# Designing a minibinder for a SiaC family domain

A binder for this site must satisfy a chemically mixed surface, where aromatic and aliphatic side chains lie between a pair of lysines and a stretch rich in carboxylates. Covering the nonpolar groups is generally favorable, but charged and polar groups that lose their water need new partners. The target is a bacterial SiaC family regulatory phosphoprotein domain-containing protein, and the binder has 79 residues.

Target sequence: MAKNTIFVLNTEKAMEIIRVEKTNNTPSIFIDEANMFCSIKGASFPEDAYPVYQHVLDWLGRVKEKLSSKLVIEFDYDFLNSISHKKVWQILDELKSMHNDGKDVSVVWYYLENDEDIMEAGEDLAELMNIPFKLIAKEV

Starting binder: RRFELEDFEALSPAAQARVKRLFEAFRSDDDDYDPAEIYNPNLPPPTDEEREELRRHADEPMFQLVAGLVAREARRAAR

Modelled complex:
Amino acid sequence: MAKNTIFVLNTEKAMEIIRVEKTNNTPSIFIDEANMFCSIKGASFPEDAYPVYQHVLDWLGRVKEKLSSKLVIEFDYDFLNSISHKKVWQILDELKSMHNDGKDVSVVWYYLENDEDIMEAGEDLAELMNIPFKLIAKEV
Amino acid sequence: RRFELEDFEALSPAAQARVKRLFEAFRSDDDDYDPAEIYNPNLPPPTDEEREELRRHADEPMFQLVAGLVAREARRAAR
Repeated sequence: MAKNTIFVLNTEKAMEIIRVEKTNNTPSIFIDEANMFCSIKGASFPEDAYPVYQHVLDWLGRVKEKLSSKLVIEFDYDFLNSISHKKVWQILDELKSMHNDGKDVSVVWYYLENDEDIMEAGEDLAELMNIPFKLIAKEV
Repeated sequence: RRFELEDFEALSPAAQARVKRLFEAFRSDDDDYDPAEIYNPNLPPPTDEEREELRRHADEPMFQLVAGLVAREARRAAR
């Protein structure tokens, strides 16, 4: 295997792909570090949000200092309970900190056009966090 | 629209108690709080001292998020 160490060093360390399958009460999580992209999708009403959401917070902690390209987190919730709201706030607070340090971060928040609860949650967070934040209505 | 101190004062005593409890839960490092305690209809209203303490946080984004969540729930229940 000719110079495999050099090829590995030239490609750097492998970029992470993290997939967490959804359950009845927890969302799916997809993280693609090569594209600096995270997607959180589905219904979120766990009693303990730590095991699911810590995947995102741990990833942000690993990449925040070395971020050199745009990072996007998409939220596509069917339902969001209060403990999940706390986790979303923690994720957005971390993005706010990165934004204040000059990093290129942004949020995409999907909502069904007839879902006032999810729409208003996104509007409130966009106003409170004051970071690049796009609200996208989905047709029913 | 920013949640203002006047909006908090307009909440029922029960809703103000929920804001207090939810704000305490959000500030905690503990992710395992009991929602039944927050939405317990028998929660005592905040004391005047507790309301004054909450008012000192009125400009904090975390407080505004929590108060907005409770206010939104109150509007939905009134429909």

All structures and outcomes here are model predictions, and experiments might show different effects on binding. Each candidate carries one or two substitutions in the binder and is compared with the reference, the best design up to that point.

## The central loop and the flanking helices

The first candidate is Tyr33Phe + Asn40Ser. Binder Tyr33 lies against target Ser82 and Ile83, hydrogen bonding to the serine and to the isoleucine backbone, while Asn40 has no lasting contact. The candidate scores about level with the reference, which is kept. Phe33 loses the hydrogen bonds but still covers both residues and also meets target Lys86. This suggests that the ring matters more than its hydroxyl at this stage.

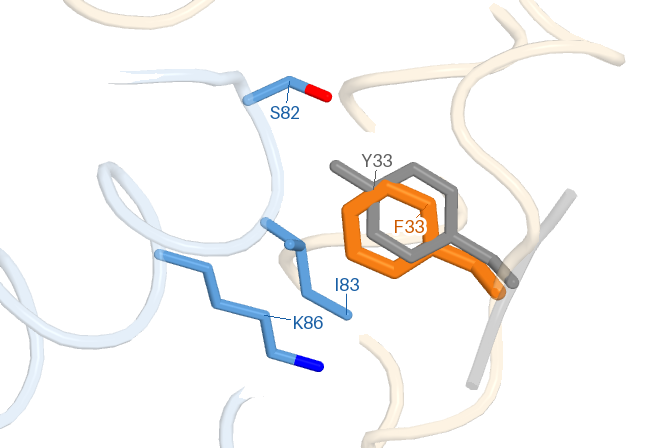
Tyr33Phe beside target Ser82, Ile83 and Lys86, with the old side chain gray, the new one orange and target residues blue. Only one of the repeated predictions is pictured each time, with dashes for its possible hydrogen bonds; the discussion ignores those that don't recur across predictions.

Leu65Ile alters a residue in the binder's fifth helix that rests on a hydrophobic patch of target Trp89, Leu125 and Leu128. It is inferior by the score. Isoleucine reaches the same partners, and binder Leu22 gains contact with target Ser82, so the contacts do not explain the decline.

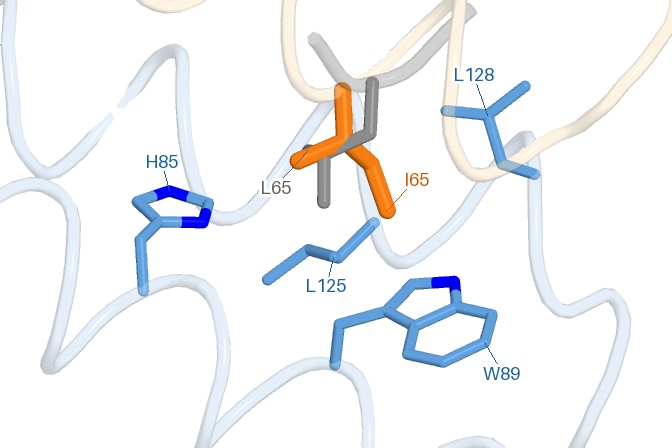
Leu65Ile with target His85, Trp89, Leu125 and Leu128.

In Phe26Leu + Asp32Glu, the binder's phenylalanine starts against target His85 and Lys86, and its aspartate only grazes target Glu47. The pair is predicted to destabilize the complex greatly. Leu26 leaves His85 for Ser82 and Ile83, Glu32 presses against the like charge of target Asp48, and binder Tyr33 loses its hydrogen bonds. Altered packing and repulsion could both contribute.

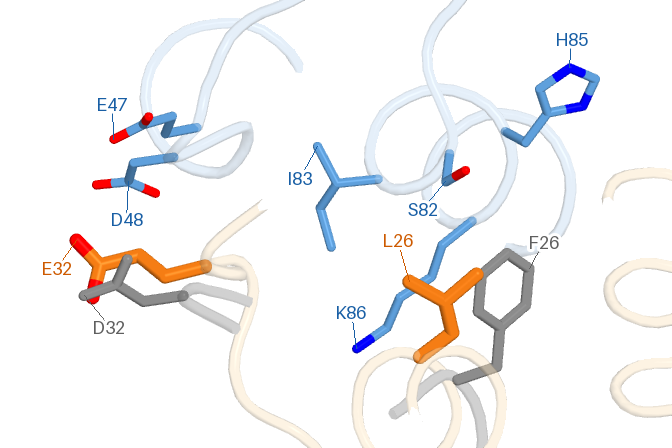
Phe26Leu + Asp32Glu with target Glu47, Asp48, Ser82, Ile83, His85 and Lys86.

Pro61Val + Arg76Tyr changes both ends of the fifth helix. Binder Pro61 brushes target Trp89 and Leu128, and Arg76 forms salt bridges with target Asp117 and Glu120. This candidate scores far below the reference, and the model cannot place it reliably. Tyrosine cannot replace the arginine's charge, and losing proline may alter the start of the helix, but these effects cannot be separated.

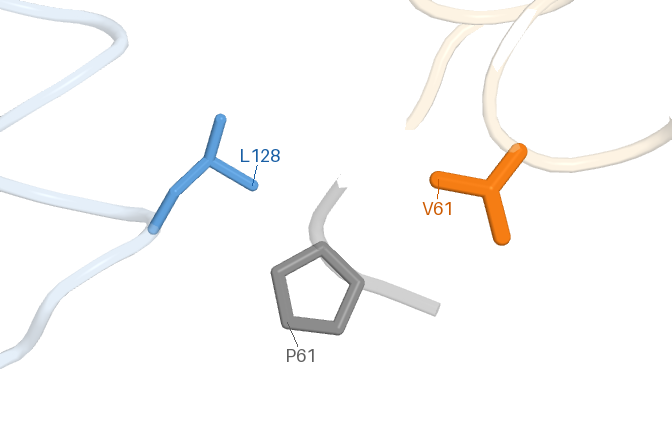
Pro61Val near target Leu128, with the variant laid onto the earlier design's pose.

## The termini and the acidic stretch

Arg1Leu + Arg79Glu replaces the binder's terminal residues. Arg1 has a backbone hydrogen bond with target Glu127, and Arg79 has no consistent partner. The score is essentially unchanged, and the reference stands. Leu1 hardly meets Glu127 and Glu79 stays free, so the termini appear to contribute little here.

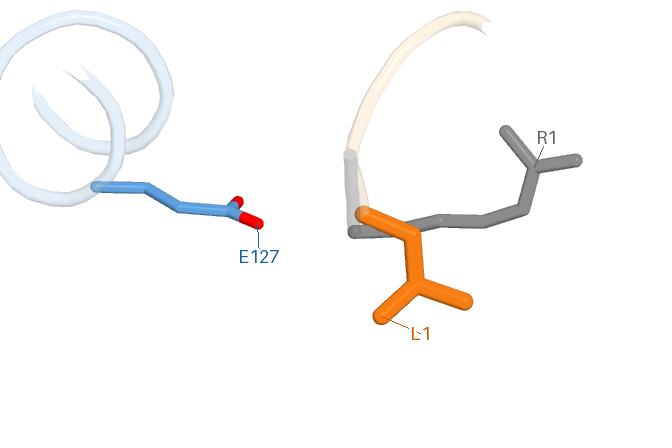
Arg1Leu beside target Glu127.

Arg1Glu + Arg72Glu reverses the charge at the first residue and at binder Arg72, which lies against target Glu120 and pairs with Asp124. The candidate is far inferior by the score. Glu1 retains the backbone bond to Glu127, whereas Glu72 faces the carboxylates of target Asp117 and Glu120. Exchanging attraction for repulsion at position 72 is the likelier cause, although it is not tested alone.

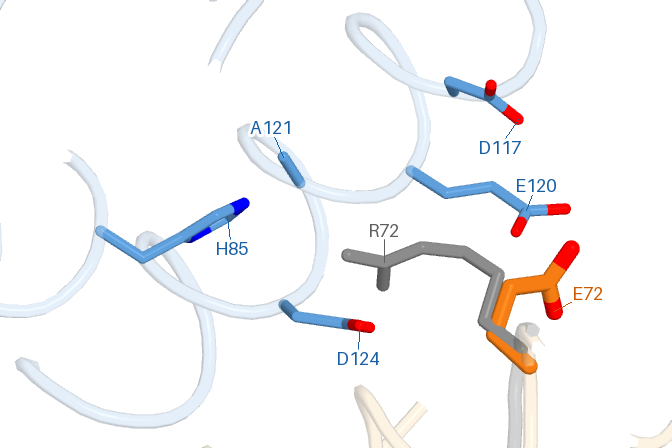
Arg72Glu with target His85, Asp117, Glu120, Ala121 and Asp124.

## Around target Ser82 and the hydrophobic patch

Pro35Glu changes a residue in the binder's third helix that has no persistent contact with the target. It is predicted to stabilize the complex and becomes the reference. Glu35 settles against target Asn81 and Ser82, hydrogen bonding to both the serine and its backbone. Binder Asp31 also gains a main-chain hydrogen bond with target Ala49. A carboxylate probably suits this spot because it can reach and accept hydrogen bonds from polar groups that proline leaves unpaired.

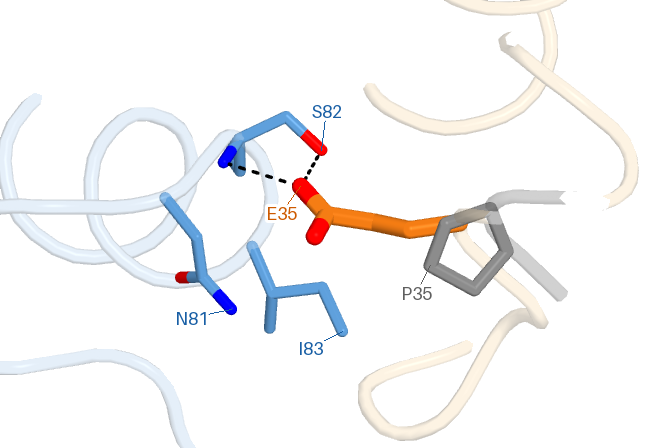
Pro35Glu with target Asn81, Ser82 and Ile83.

Ala25Val + Phe26Leu modifies the binder's second helix, where the Ala25 backbone bonds to target Lys86 and Phe26 covers His85 and Lys86. The pair scores far below the reference. Val25 keeps the backbone bond, but Leu26 touches only Lys86, and the Asp31 link to target Ala49 disappears. Both candidates containing Leu26 lose its contact with His85, which suggests a need for the ring, though each carries a second substitution.

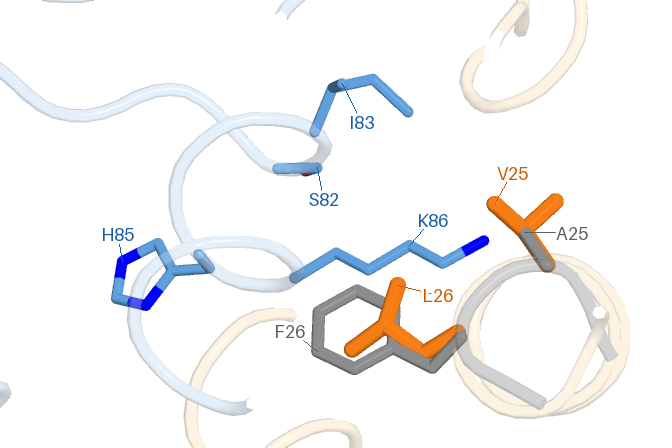
Ala25Val + Phe26Leu with target Ser82, Ile83, His85 and Lys86.

Leu65Val shortens the binder side chain that lies on target Trp89, Leu125 and Leu128. It scores on a par with the reference and is not adopted. Val65 retains only Trp89, but new contacts elsewhere, including a salt bridge from binder Asp31 to target Lys86, may compensate. Since valine and isoleucine both branch next to the backbone, branching alone cannot explain the isoleucine result.

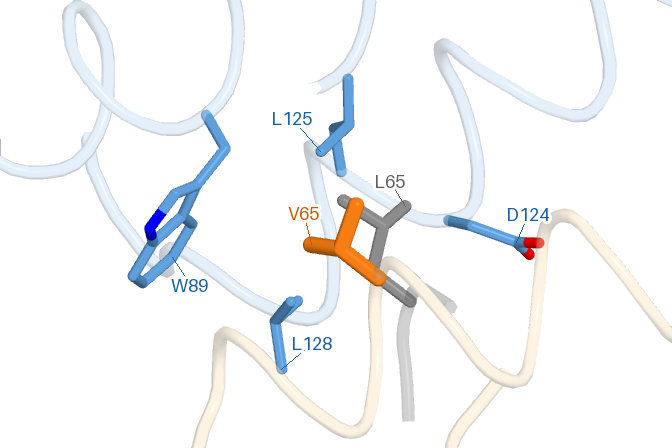
Leu65Val with target Trp89, Asp124, Leu125 and Leu128.

Asp31Pro + Glu35Pro places a proline in the binder's loop and restores the original one at position 35. Asp31 bonds to the target Ala49 backbone, lies against Tyr50 and Lys87, and pairs with that lysine's charge, while Glu35 engages Asn81 and Ser82. A large destabilization is predicted. Both prolines make only glancing contact. With neither a carboxylate nor a backbone NH, proline presumably cannot sustain these polar networks.

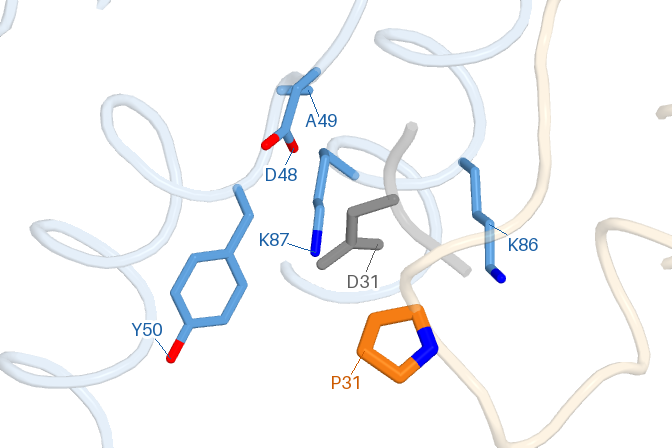
Asp31Pro with target Asp48, Ala49, Tyr50, Lys86 and Lys87.

Phe26Tyr + Leu65Gly adds a hydroxyl to the binder ring on target His85 and Lys86, and removes the side chain on the hydrophobic patch. The candidate is inferior by the score. Tyr26 keeps its packing and hydrogen bonds to His85 and the backbones of Ser82 and Lys86, but Gly65 scarcely reaches the patch. Lost packing and glycine's weak helix propensity may outweigh the new bonds, leaving the value of Tyr26 unresolved.

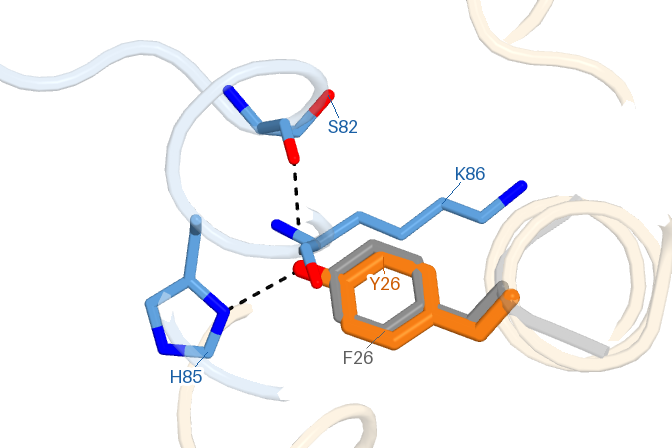
Phe26Tyr with target Ser82, His85 and Lys86.

In Tyr39Ile + Pro61Lys, the binder's tyrosine only skims target Ser82, while its proline now rests on Trp89 and Leu128. The pair scores far below the reference and yields no trustworthy binding geometry. Both candidates lacking Pro61 behave this way, hinting that its rigid, nonpolar ring helps seat the helix. Neither isolates it.

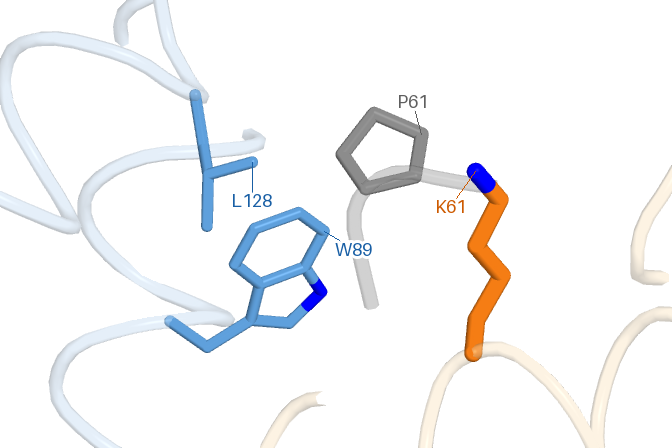
Pro61Lys near target Trp89 and Leu128, with the variant laid onto the earlier design's pose.

## The rim and center of the interface

Ala58Met + Gly68Arg changes two binder positions without regular target contacts, in the fourth and fifth helices. The candidate is superior by the score, and both substitutions enter the reference. Met58 stays clear of the target, whereas Arg68 lies along target Asp124 and Leu128 and forms salt bridges with Asp124 and Glu127. Arginine's aliphatic stem and charged tip suit this boundary between nonpolar and acidic surface. It is the likelier contributor, though an effect of Met58 cannot be excluded.

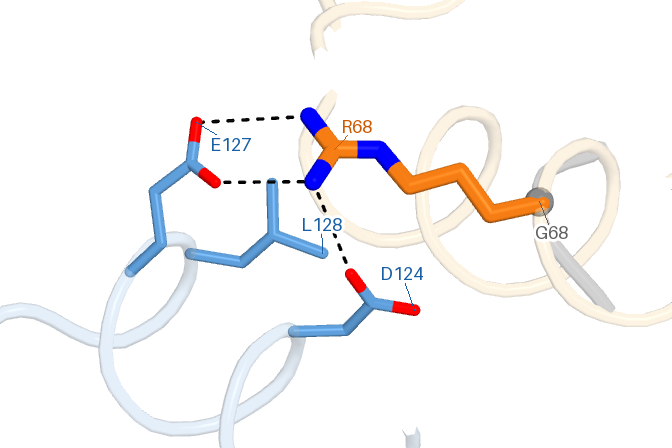
Gly68Arg with target Asp124, Glu127 and Leu128.

Arg1Lys + Leu22Glu alters binder Arg1, now in a salt bridge with target Glu127, and Leu22, which rests on target Ser82. It scores below the reference. Lys1 makes little contact, Glu22 hydrogen bonds to Ser82, and binder Asp31 loses its link to target Ala49. Given the earlier tolerance at position 1, the cost may come from putting another carboxylate near the serine that binder Glu35 already engages.

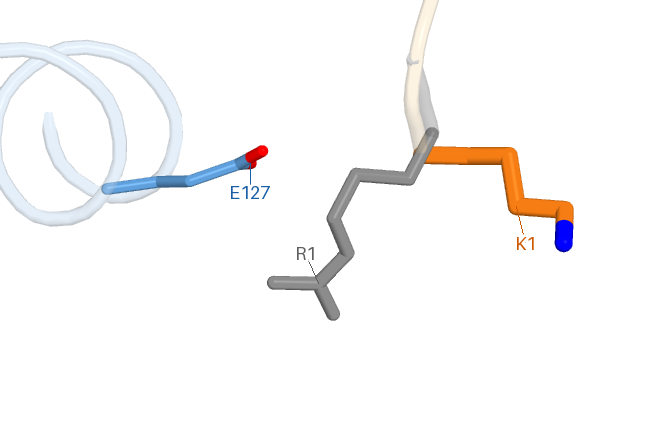
Arg1Lys beside target Glu127.

Tyr33Asn + Leu69Asn introduces small amides in place of the binder tyrosine on target Ser82 and Ile83 and the leucine on target His85. The pair is predicted to destabilize the complex severely. Asn69 keeps its contact and hydrogen bonds to His85, but Asn33 disengages, and nearby binder Ser28 and Asp31 lose contacts too. Together with the tolerance of Phe33, this suggests that a large ring supports the loop, although Asn69 may share the cost.

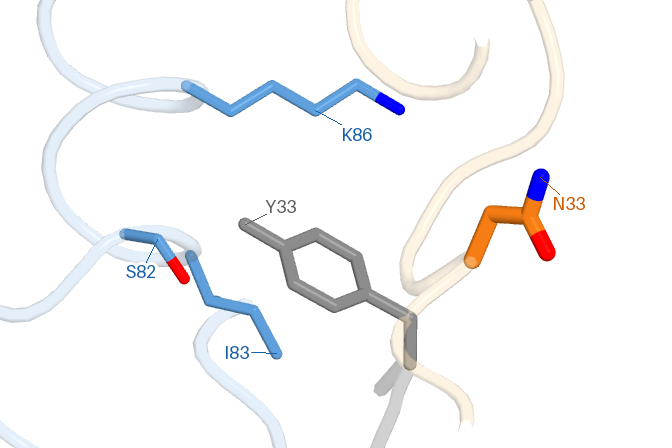
Tyr33Asn with target Ser82, Ile83 and Lys86.

Leu54Val + Leu65Phe combines a change away from the target with one at the binder leucine on target Trp89, Leu125 and Leu128. This candidate scores above the reference and replaces it. Val54 remains out of contact, while Phe65 keeps the leucine's partners and extends to target His85 and Asp124. Binder Tyr33 and Tyr39 also gain packing against target Ser82. The broad ring probably covers the patch more fully, though its contribution is not separated from that of Val54.

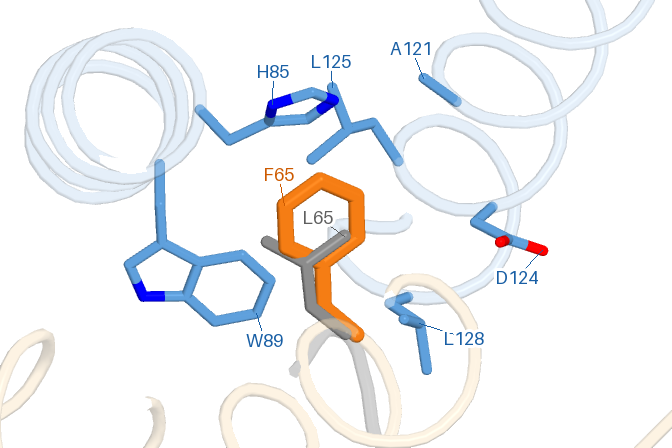
Leu65Phe with target His85, Trp89, Ala121, Asp124, Leu125 and Leu128.

Asp30Trp changes a binder loop residue whose backbone hydrogen bonds to target Lys86. It is inferior by the score. That bond survives and binder Ser28 gains one to the same lysine, but Asp31 loses its salt bridge there and Leu22 leaves target Ser82. The indole finds no packing partner, so it apparently adds bulk while removing a helpful negative charge near the lysine.

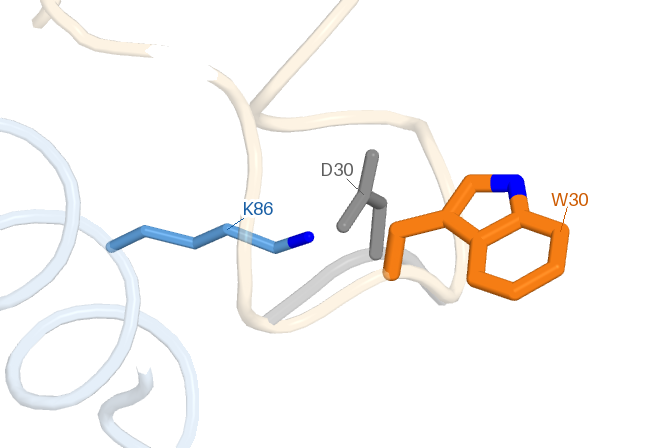
Asp30Trp beside target Lys86.

Glu35Met + Phe65Leu replaces the binder glutamate bonded to target Ser82 and the Ile83 backbone, along with the ring spanning the hydrophobic patch. The candidate scores below the reference. Met35 barely reaches the target, Leu65 gives up His85 and Asp124, and binder Asp31 loses contacts with target Ala49, Tyr50 and Lys87. Both substitutions plausibly contribute, one by removing hydrogen bonds and the other by covering less surface.

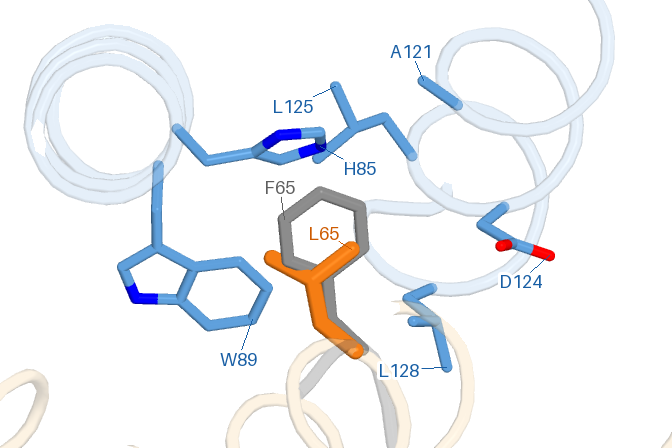
Phe65Leu with target His85, Trp89, Ala121, Asp124, Leu125 and Leu128.

## The assembled interface

The best design carries Pro35Glu + Leu54Val + Ala58Met + Leu65Phe + Gly68Arg. It scores far above the starting binder, and its interface is predicted with confidence.

Final binder: RRFELEDFEALSPAAQARVKRLFEAFRSDDDDYDEAEIYNPNLPPPTDEEREEVRRHMDEPMFQFVARLVAREARRAAR

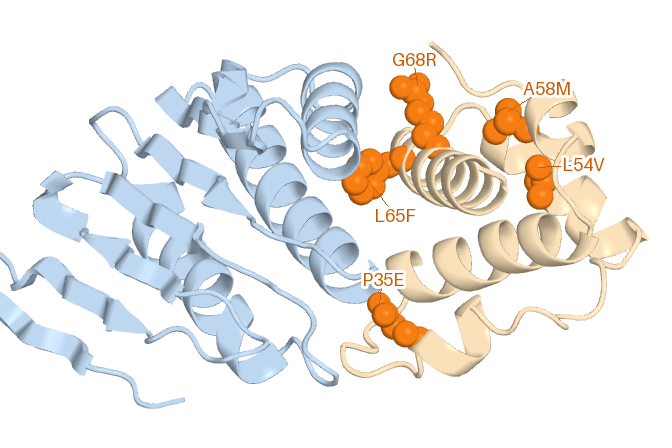
The whole final complex, with the target pale blue, the binder pale orange and side chains that differ from the start as orange spheres.

The predictions favor a binder that serves each part of the surface differently. Over target His85, Trp89, Leu125 and Leu128, they favor aromatic rings at binder positions 26 and 65, bordered by Pro61, Met62 and Leu69. Around target Asn81, Ser82 and Ile83, they favor a hydrogen-bond acceptor such as Glu35 beside an aromatic residue at position 33. Target Lys86 and Lys87 are matched by binder backbone groups and an acidic loop containing Asp30 and Asp31. The target carboxylates from Glu116 to Glu127 are matched by arginines along the fifth helix, notably at positions 68, 72 and 76.

The same predictions argue against negative charge facing that acidic stretch, proline in the polar networks at positions 31 and 35, and tryptophan at position 30. Paired substitutions also suggest caution about shrinking the rings at positions 26 and 33, reducing position 65 to glycine, or replacing Pro61.